# Fitting a nanobody to an acidic edge of a JAB domain

How does a binder grip a surface where negative charges, nonpolar side chains and exposed backbone lie side by side? This site on an archaeal JAB domain-containing protein combines a glutamate-rich loop with a strand edge. Covering polar groups strips away their water, a cost that new interactions must repay.

Target sequence: MRRREVVVNRSVIRSILDYAKACHPKEGILLLKGSLSKNRITVNEVEIPPLAVHGFGFSNFPLHMLPLDFSVVGTAHSHPSGVLRPSITDLNKFYGRIMIIAAYPYRSEENVAVFDREGRLIEYEVVSDV

Starting nanobody: QVQLVESGGGSVQAGGSLRLSCAASGKTSDLRAMGWFRQAPGKEREGVAALNLRVAAKYYADSVKGRFTVSLDNAKNTVYLQMNSLKPEDTALYYCAATRDSDWDLSDDGDFDYWGQGTQVTVSA

Structure prediction before any mutation:
């Protein structure tokens, strides 16, 4: 079965890393915004979810309470543990088309990876902002 | 301690395709990125495409986006560059490069530690 290409703006990756650092040692949670087409998922923006200020970690985040927004293509969250792969609990909270994880020490793009609903690592293209 | 050997270069008419290969051998487990650079006569060497080997991120120069695809075969320690819709301005000596540096950038060939000898690509009008 053919998988959609995933394209992520470099500014999104930088924003995820910066947000994860600011939240550390707590988990940070972001909504990924962009577009979906037949063959492509584009991620060009991040958004702090409405309930993020209430101190939820990703595993307890109430995804079902988010308003409908077709520009949301997935989620990102951080792992203070440094583990750059989803847990079973993370996969049970999968939302949208992709899950991005940023892992401590949040130093570079090597600390950011993209996963599908089954927890498989997804290839993605990093592009400059338009 | 890393050797890079390119192959697959040649001559093709505009609109054609070529696939370059770069076989890596030696102490490859510490590599953080592999990619492709090119140098046309009288021009500076420029980045074409690269892979972040730890997280499967791909990077392309604007001039090749949509036409070139970089990929990795882990079983063979080989990086490929599939070049489609070739143009005469793609004519250059193409180099495979690799780095152990985590803070590399495709726009800076100085970030790359290991280089192949290059393979010539010639695209005729």
């Amino acid at each position: 079965m053919r998988r959609r290409e995933v394209v992520v703006n470099r500014s999104v990756i930088r924003s995820i890393l910066d947000y994860a650092k600011a939240c550390h040692p707590k988990e940070g949670i972001l909504l990924l915004k962009g577009s979906l087409s037949k063959n492509r998922i584009t991620v060009n923006e991040v958004e702090i979810p409405p309930l993020a200020v209430h101190g939820f970690g990703f595993s307890n985040f109430p995804l079902h309470m988010l308003p409908l927004d077709f520009s949301v293509v997935g989620t990102a969250h951080s792992h203070p543990s440094g583990v750059l792969r989803p847990s079973i609990t993370d996969l049970n909270k999968f939302y949208g088309r992709i899950m991005i994880i940023a892992a401590y020490p949040y130093r570079s793009e090597e600390n950011v990876a993209v996963f599908d609903r089954e927890g498989r690592l997804i290839e993605y293209e990093v592009v400059s902002d338009v | 301690q890393v050797q890079l050997v390119e192959s697959g270069g040649g001559s093709v008419q505009a609109g054609g395709s070529l696939r370059l290969s770069c076989a890596a051998s030696g102490k490859t487990s510490d590599l953080r990125a592999m990619g492709w650079f090119r140098q046309a006569p009288g021009k500076e060497r420029e980045g074409v495409a690269a892979l972040n080997l730890r997280v499967a991120a791909k990077y392309y120069a604007d001039s090749v986006k949509g036409r070139f695809t970089v990929s990795l075969d882990n079983a063979k320690n080989t990086v490929y560059l599939q070049m489609n819709s070739l143009k005469p301005e793609d004519t250059a000596l193409y180099y495979c490069a690799a780095t152990r540096d985590s803070d590399w950038d495709l726009s800076d060939d100085g970030d790359f530690d290991y280089w192949g000898q290059g393979t010539q690509v010639t695209v005729s009008a």

Every structure and outcome here is predicted, and none rests on a binding measurement. Residues are numbered sequentially along each chain, without an antibody numbering scheme. Each variant is compared with its parent, the best design so far. At the start, most contacts come from CDR2, the nanobody's second binding loop.

## The glutamates and the strand edge

Problem: Binder R32, in CDR1, forms a salt bridge with target E110, and binder K58 forms one with target E123. Binder A56 lies against target L121 and E123. What does R32→Y + A56→K + K58→R do?

Solution: The variant ranks worse. K56 keeps the alanine's contacts and R58 keeps the salt bridge, though with less packing. Y32 touches target E110 without pairing charges. That loss may matter, but the changes are not tested separately.

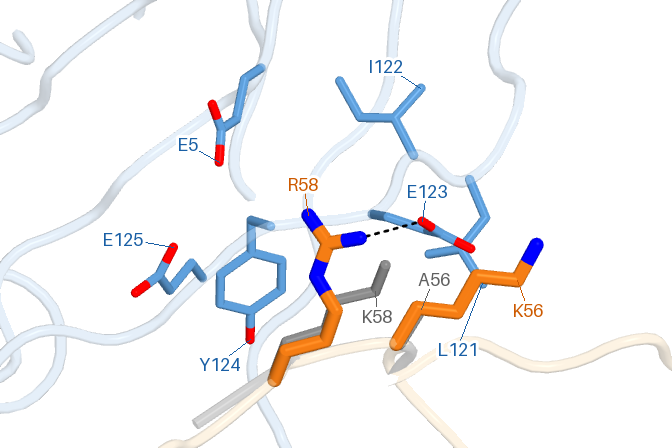
K58→R + A56→K near target L121, E123 and Y124, with old side chains gray, new ones orange and target residues blue. Dashes in these pictures mark polar contacts in a single prediction; the description keeps to bonds found in a majority of the models.

Problem: Binder Y59 hydrogen-bonds to target E109 and rests against V126. How does Y59→W fare?

Solution: It ranks far worse, and no reliable binding pose emerges. Tryptophan is larger and lacks the hydroxyl, so it probably cannot reproduce the tyrosine's fit.

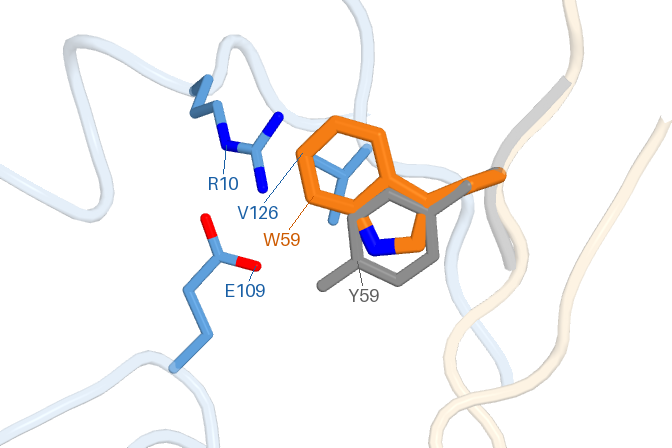
Y59→W laid onto the parent's pose, beside target R10, E109 and V126.

Problem: R32→G removes the binder side chain that touches target E110 and pairs with its charge. What follows?

Solution: The design ranks worse, and its placement becomes uncertain. A likely reason is that the target glutamate loses a polar partner.

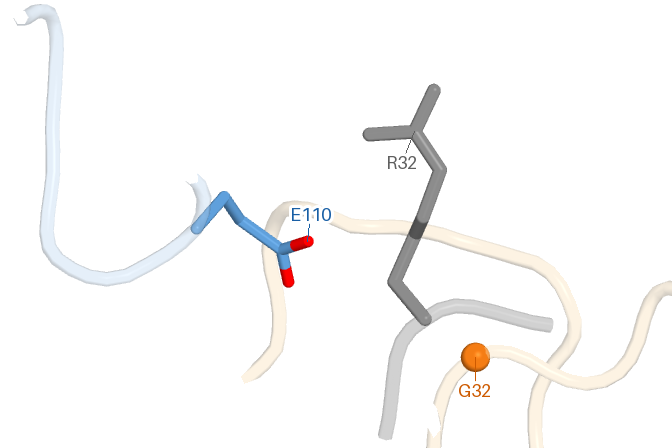
R32→G beside target E110.

Problem: Binder V55 sits against target E110, V112 and A113. What happens with the smaller, polar side chain of V55→S?

Solution: The modelled interface improves, and this variant becomes the parent. S55 still touches target E110 and A113. Binder K58 gains contact with target Y124, while binder R32 and R54 stop packing against target E110. A small hydroxyl-bearing residue may suit the acidic loop better than a purely nonpolar one.

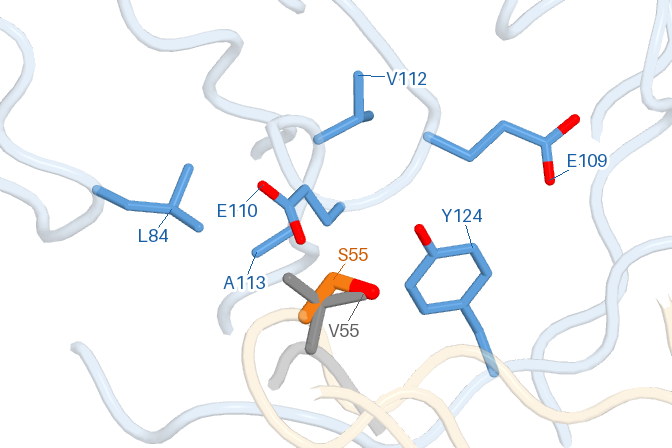
V55→S among target E109, E110, V112 and A113.

Problem: Binder R32 pairs with target E110, binder N52 touches the same glutamate, and S102 in CDR3 only grazes target S108 and E110. Where does R32→K + N52→Y + S102→G rank?

Solution: It ranks far better, and all three changes carry forward. K32 combines packing with the salt bridge, and Y52 spans target E109 and E110. Binder R54 now touches target L84 and hydrogen-bonds to the backbone of target G82, while binder S55 bonds to that of target E109. CDR2 seems to settle more closely, though this variant cannot apportion the credit.

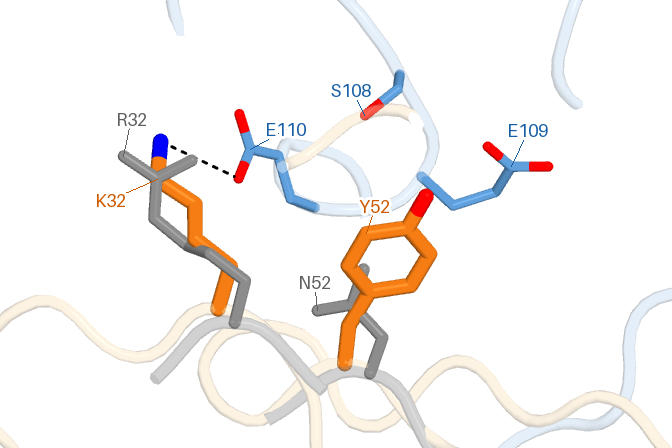
N52→Y + R32→K near target S108, E109 and E110.

## CDR2 between loop and strand

Problem: Binder Y52 covers target E109 and E110. Binder A56 touches target L121 and E123 and shares a backbone hydrogen bond with target Y124. What is the effect of Y52→N + A56→G?

Solution: The pair ranks far worse, with no dependable pose. Losing the ring may remove useful packing, and glycine may loosen the paired backbone.

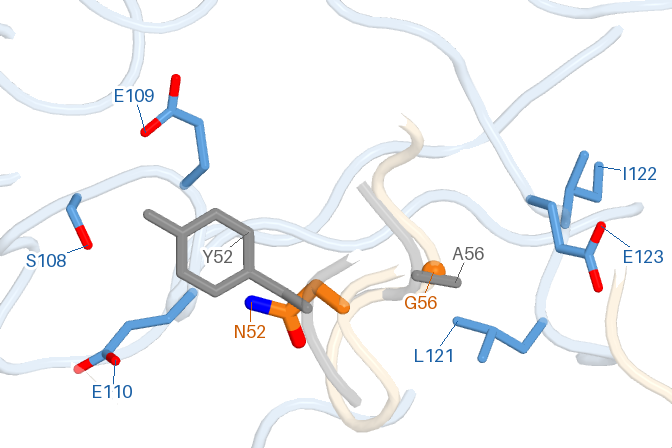
A56→G + Y52→N near target E109, E110, L121 and E123.

Problem: Binder A57 lies against target E109 and Y124. How does the interface respond to A57→I?

Solution: The modelled interface deteriorates sharply, and the nanobody cannot be placed with confidence. A space that holds a methyl group is probably too tight for branched isoleucine.

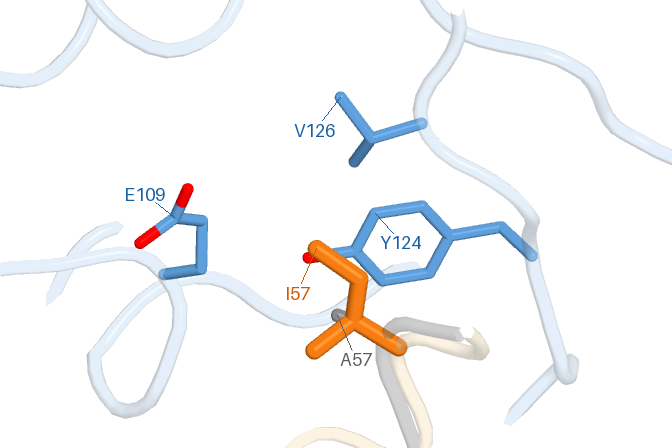
A57→I beside target E109, Y124 and V126.

Problem: Binder Y52 rests on target E109 and E110, while binder K58 touches target Y124 and forms a salt bridge with E123. What comes of Y52→F + K58→E?

Solution: This variant ranks far worse and has no convincing pose. Placing a glutamate opposite target E123 plausibly turns attraction into repulsion. Any cost of removing the tyrosine hydroxyl cannot be separated from that.

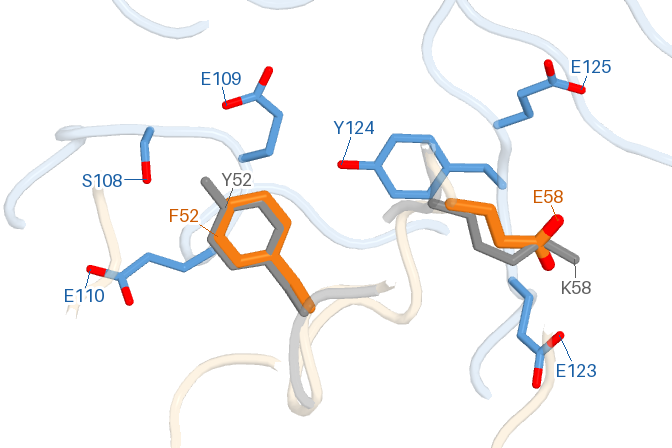
Y52→F + K58→E laid onto the parent's pose, near target E109, E110 and E123.

Problem: Binder S55 bonds to the backbone of target E109 and touches target E110 and A113. What does S55→L bring?

Solution: The modelled interface deteriorates greatly. L55 retains only the contact with target E110. Binder R54 loses target G82 and L84, and binder A57 loses target E109. Leucine's side chain cannot make the hydrogen bond, and its bulk appears to displace its neighbours.

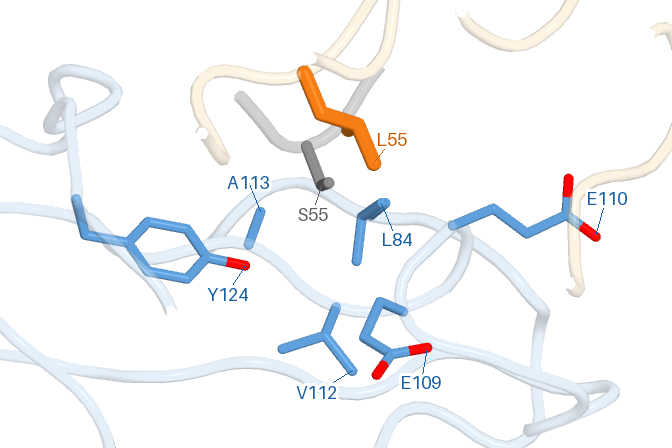
S55→L among target L84, E109, E110 and A113.

Problem: Binder Y52 and S55 both engage target E109 and E110, while binder A56 meets target L121, E123 and Y124. How does Y52→N + S55→T + A56→L compare with the parent?

Solution: It ranks far worse. N52 makes no lasting contact, T55 touches only target E110, and L56 adds target I122. Binder K32 also loses its salt bridge, and binder R54 its bond to target G82. The hold on the acidic loop seems to slip, but this comparison alone cannot say which change is responsible.

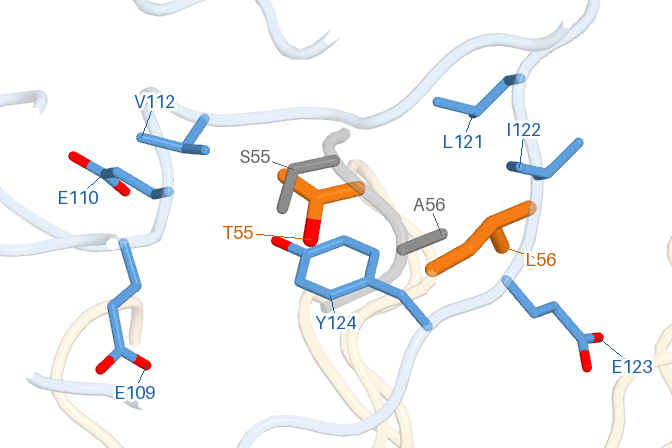
S55→T + A56→L near target E110, L121, I122 and E123.

Problem: Binder K58 pairs with the charge of target E123, and binder Y59 hydrogen-bonds to target E109. What results from K58→N + Y59→W?

Solution: The result ranks far worse. N58 keeps the backbone pairing and adds hydrogen bonds to the backbone of target Y124 and E125, while W59 touches target E109 and V126. The salt bridge and the tyrosine's hydrogen bond are gone, and the new bonds apparently do not compensate.

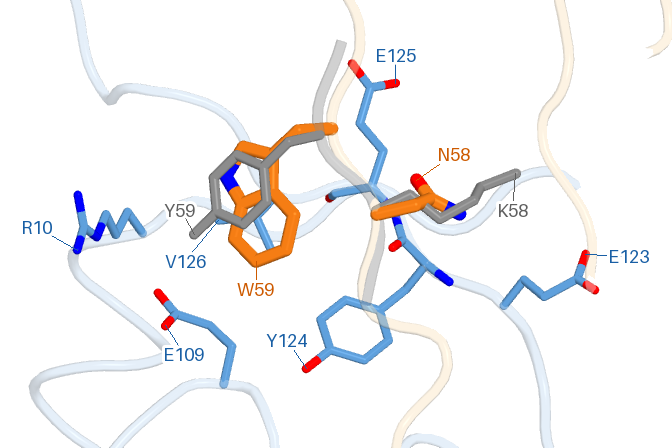
K58→N + Y59→W near target E109, E123, E125 and V126.

Problem: Binder Y52, S55 and Y59 all meet target E109, the first by packing and the others through hydrogen bonds. What about Y52→Q + S55→H + Y59→F?

Solution: The modelled interface deteriorates severely, leaving no trustworthy pose. The lost ring at 52, added bulk at 55 and missing hydroxyl at 59 could each contribute.

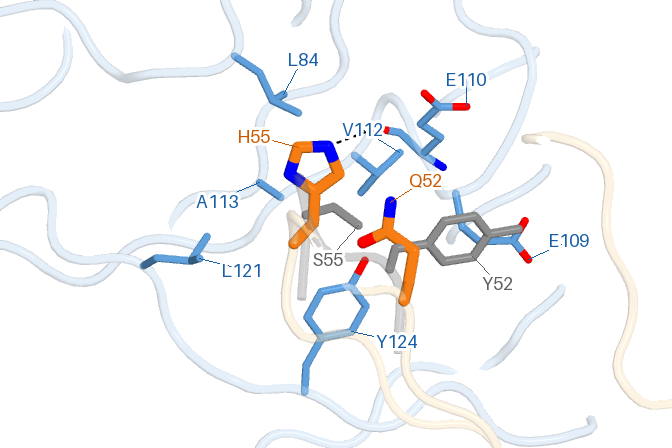
S55→H + Y52→Q near target E109, E110, V112 and A113.

## The acidic loop and its nonpolar neighbours

Problem: Binder K32 lies against target E110 and forms a salt bridge with it. Where does K32→H leave the design?

Solution: It ranks about the same, so the parent keeps lysine. H32 touches and hydrogen-bonds to target E110, while binder A57 loses contact with target E109. A hydrogen bond can apparently stand in for the charge pair here.

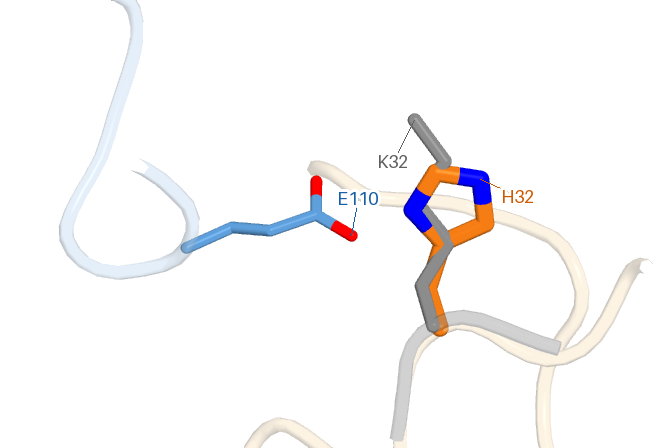
K32→H beside target E110.

Problem: Binder S55 nestles against target E110 and A113 and bonds to the backbone of target E109. What happens with S55→G?

Solution: Glycine ranks worse. It only brushes nearby target residues, including V112, A113 and Y124, and the hydrogen bond disappears. This suggests that serine offers more than smallness.

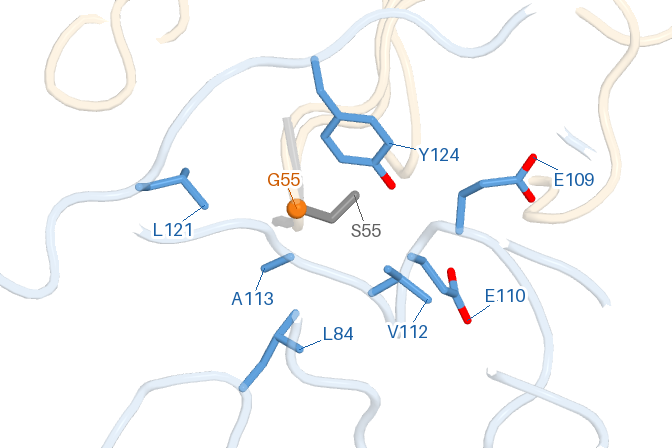
S55→G among target E109, V112, A113 and Y124.

Problem: S55→Y puts a hydroxyl on an aromatic ring where the binder's serine bonds to the backbone of target E109. How does it rank?

Solution: It ranks far worse, without a well-defined pose. The ring probably crowds the site and carries the hydroxyl beyond its partner.

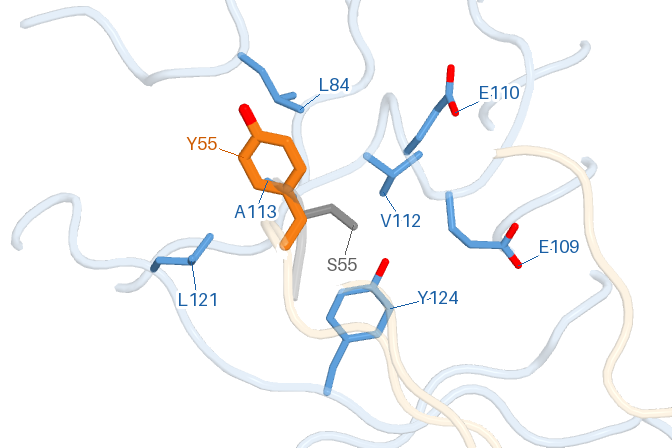
S55→Y among target L84, E109, E110 and Y124.

Problem: Binder Y52 covers target E109 and E110, binder R54 reaches target G82 and L84, and binder A56 touches target L121 and E123. What does Y52→I + R54→P + A56→L do?

Solution: The modelled interface deteriorates greatly. I52 touches only target E110, and P54 makes just glancing contacts, while L56 preserves those of alanine. Reduced contact at 52 and 54 is a plausible cause, and proline may also distort the loop.

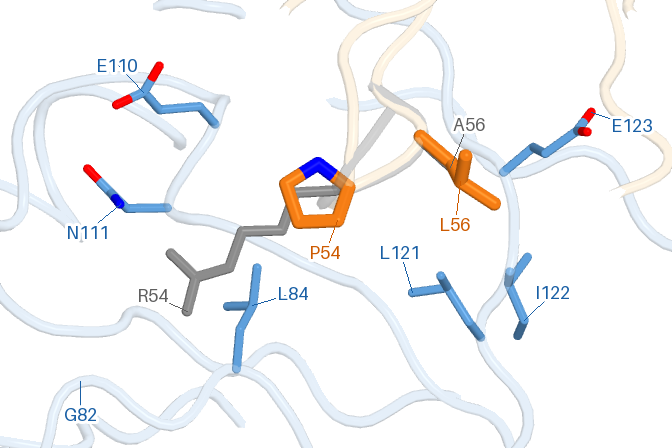
A56→L + R54→P near target G82, L84, L121 and E123.

Problem: Y52→N + R54→Q puts amides in place of the binder's ring on target E109 and E110 and its arginine at target G82 and L84. What is the outcome?

Solution: The design ranks far worse, and its position on the target is unresolved. The shorter side chains may fail to reach across these target loops, although their separate effects are unknown.

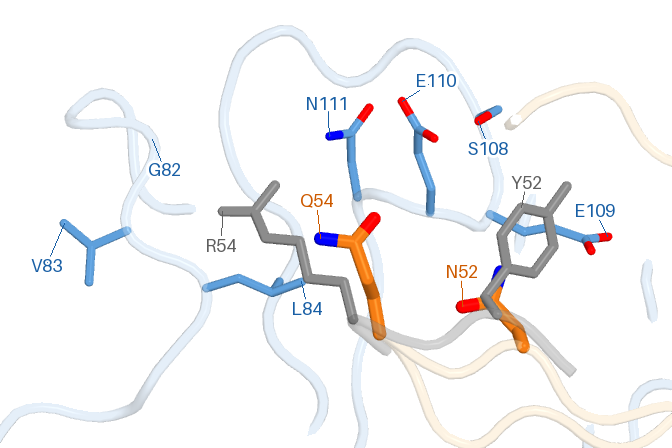
R54→Q + Y52→N near target G82, L84, E109 and E110.

Problem: Binder S55 bonds to the backbone of target E109 and touches target E110 and A113. Binder A56 lies against target L121 and E123. How does S55→T + A56→L fare?

Solution: It ranks better and becomes the parent. T55 keeps the hydrogen bond and adds contact with target V112, while L56 keeps alanine's partners. Binder K58 loses its packing against target Y124, and binder L72 a backbone hydrogen bond to target E123. Extra nonpolar surface from either change may explain the gain.

The same pair ranks far worse when Y52→N accompanies it. That comparison isolates binder Y52 as important in this setting.

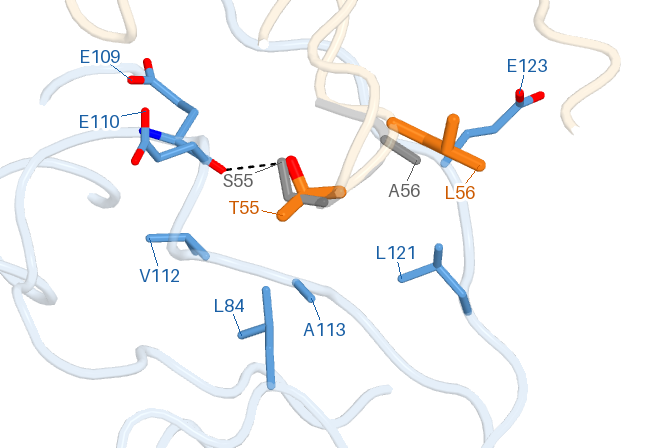
S55→T + A56→L near target E109, V112, L121 and E123.

## The whole interface

The best design carries R32→K + N52→Y + V55→T + A56→L + S102→G. It ranks far better than the starting nanobody, and its interface is predicted with confidence.

Its sequence: QVQLVESGGGSVQAGGSLRLSCAASGKTSDLKAMGWFRQAPGKEREGVAALYLRTLAKYYADSVKGRFTVSLDNAKNTVYLQMNSLKPEDTALYYCAATRDGDWDLSDDGDFDYWGQGTQVTVSA

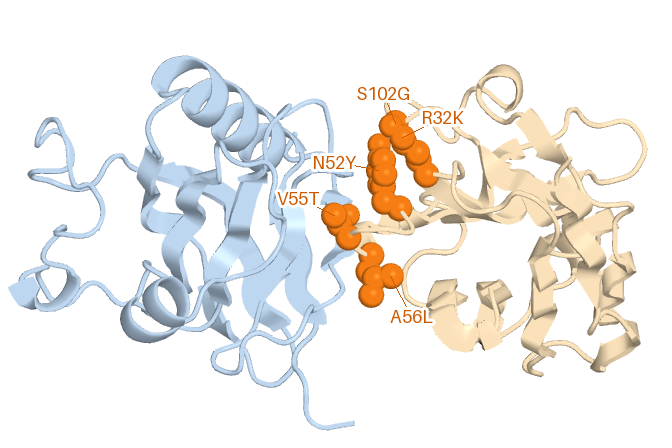
The final complex, with the target pale blue, the binder pale orange and side chains that differ from the start as orange spheres.

Along the strand edge, the predictions favor a CDR2 whose backbone at positions 56 and 58 pairs with target Y124 and V126. Alanine or leucine fits at binder position 56, while 57 does much better with alanine than with isoleucine. A positive side chain at 58 complements target E123, and the binder's framework residue Y60 rests on target E125.

At the acidic loop, they favor binder Y52 lying across target E109 and E110, and binder Y59 hydrogen-bonding to target E109. Position 55 suits serine or threonine, whose hydroxyl can reach the target backbone without much bulk. Position 32 suits a polar partner for target E110, with lysine and histidine ranking alike. At the margins, binder R54 touches target L84 and the backbone of binder G102 bonds to target S108, though neither position is tested alone.

The predictions disfavor bulk at binder positions 55 and 57, glycine at 32 or 55, tryptophan at 59 and asparagine in place of Y52. A negative charge at 58 is also suspect, although that evidence comes from a combined change.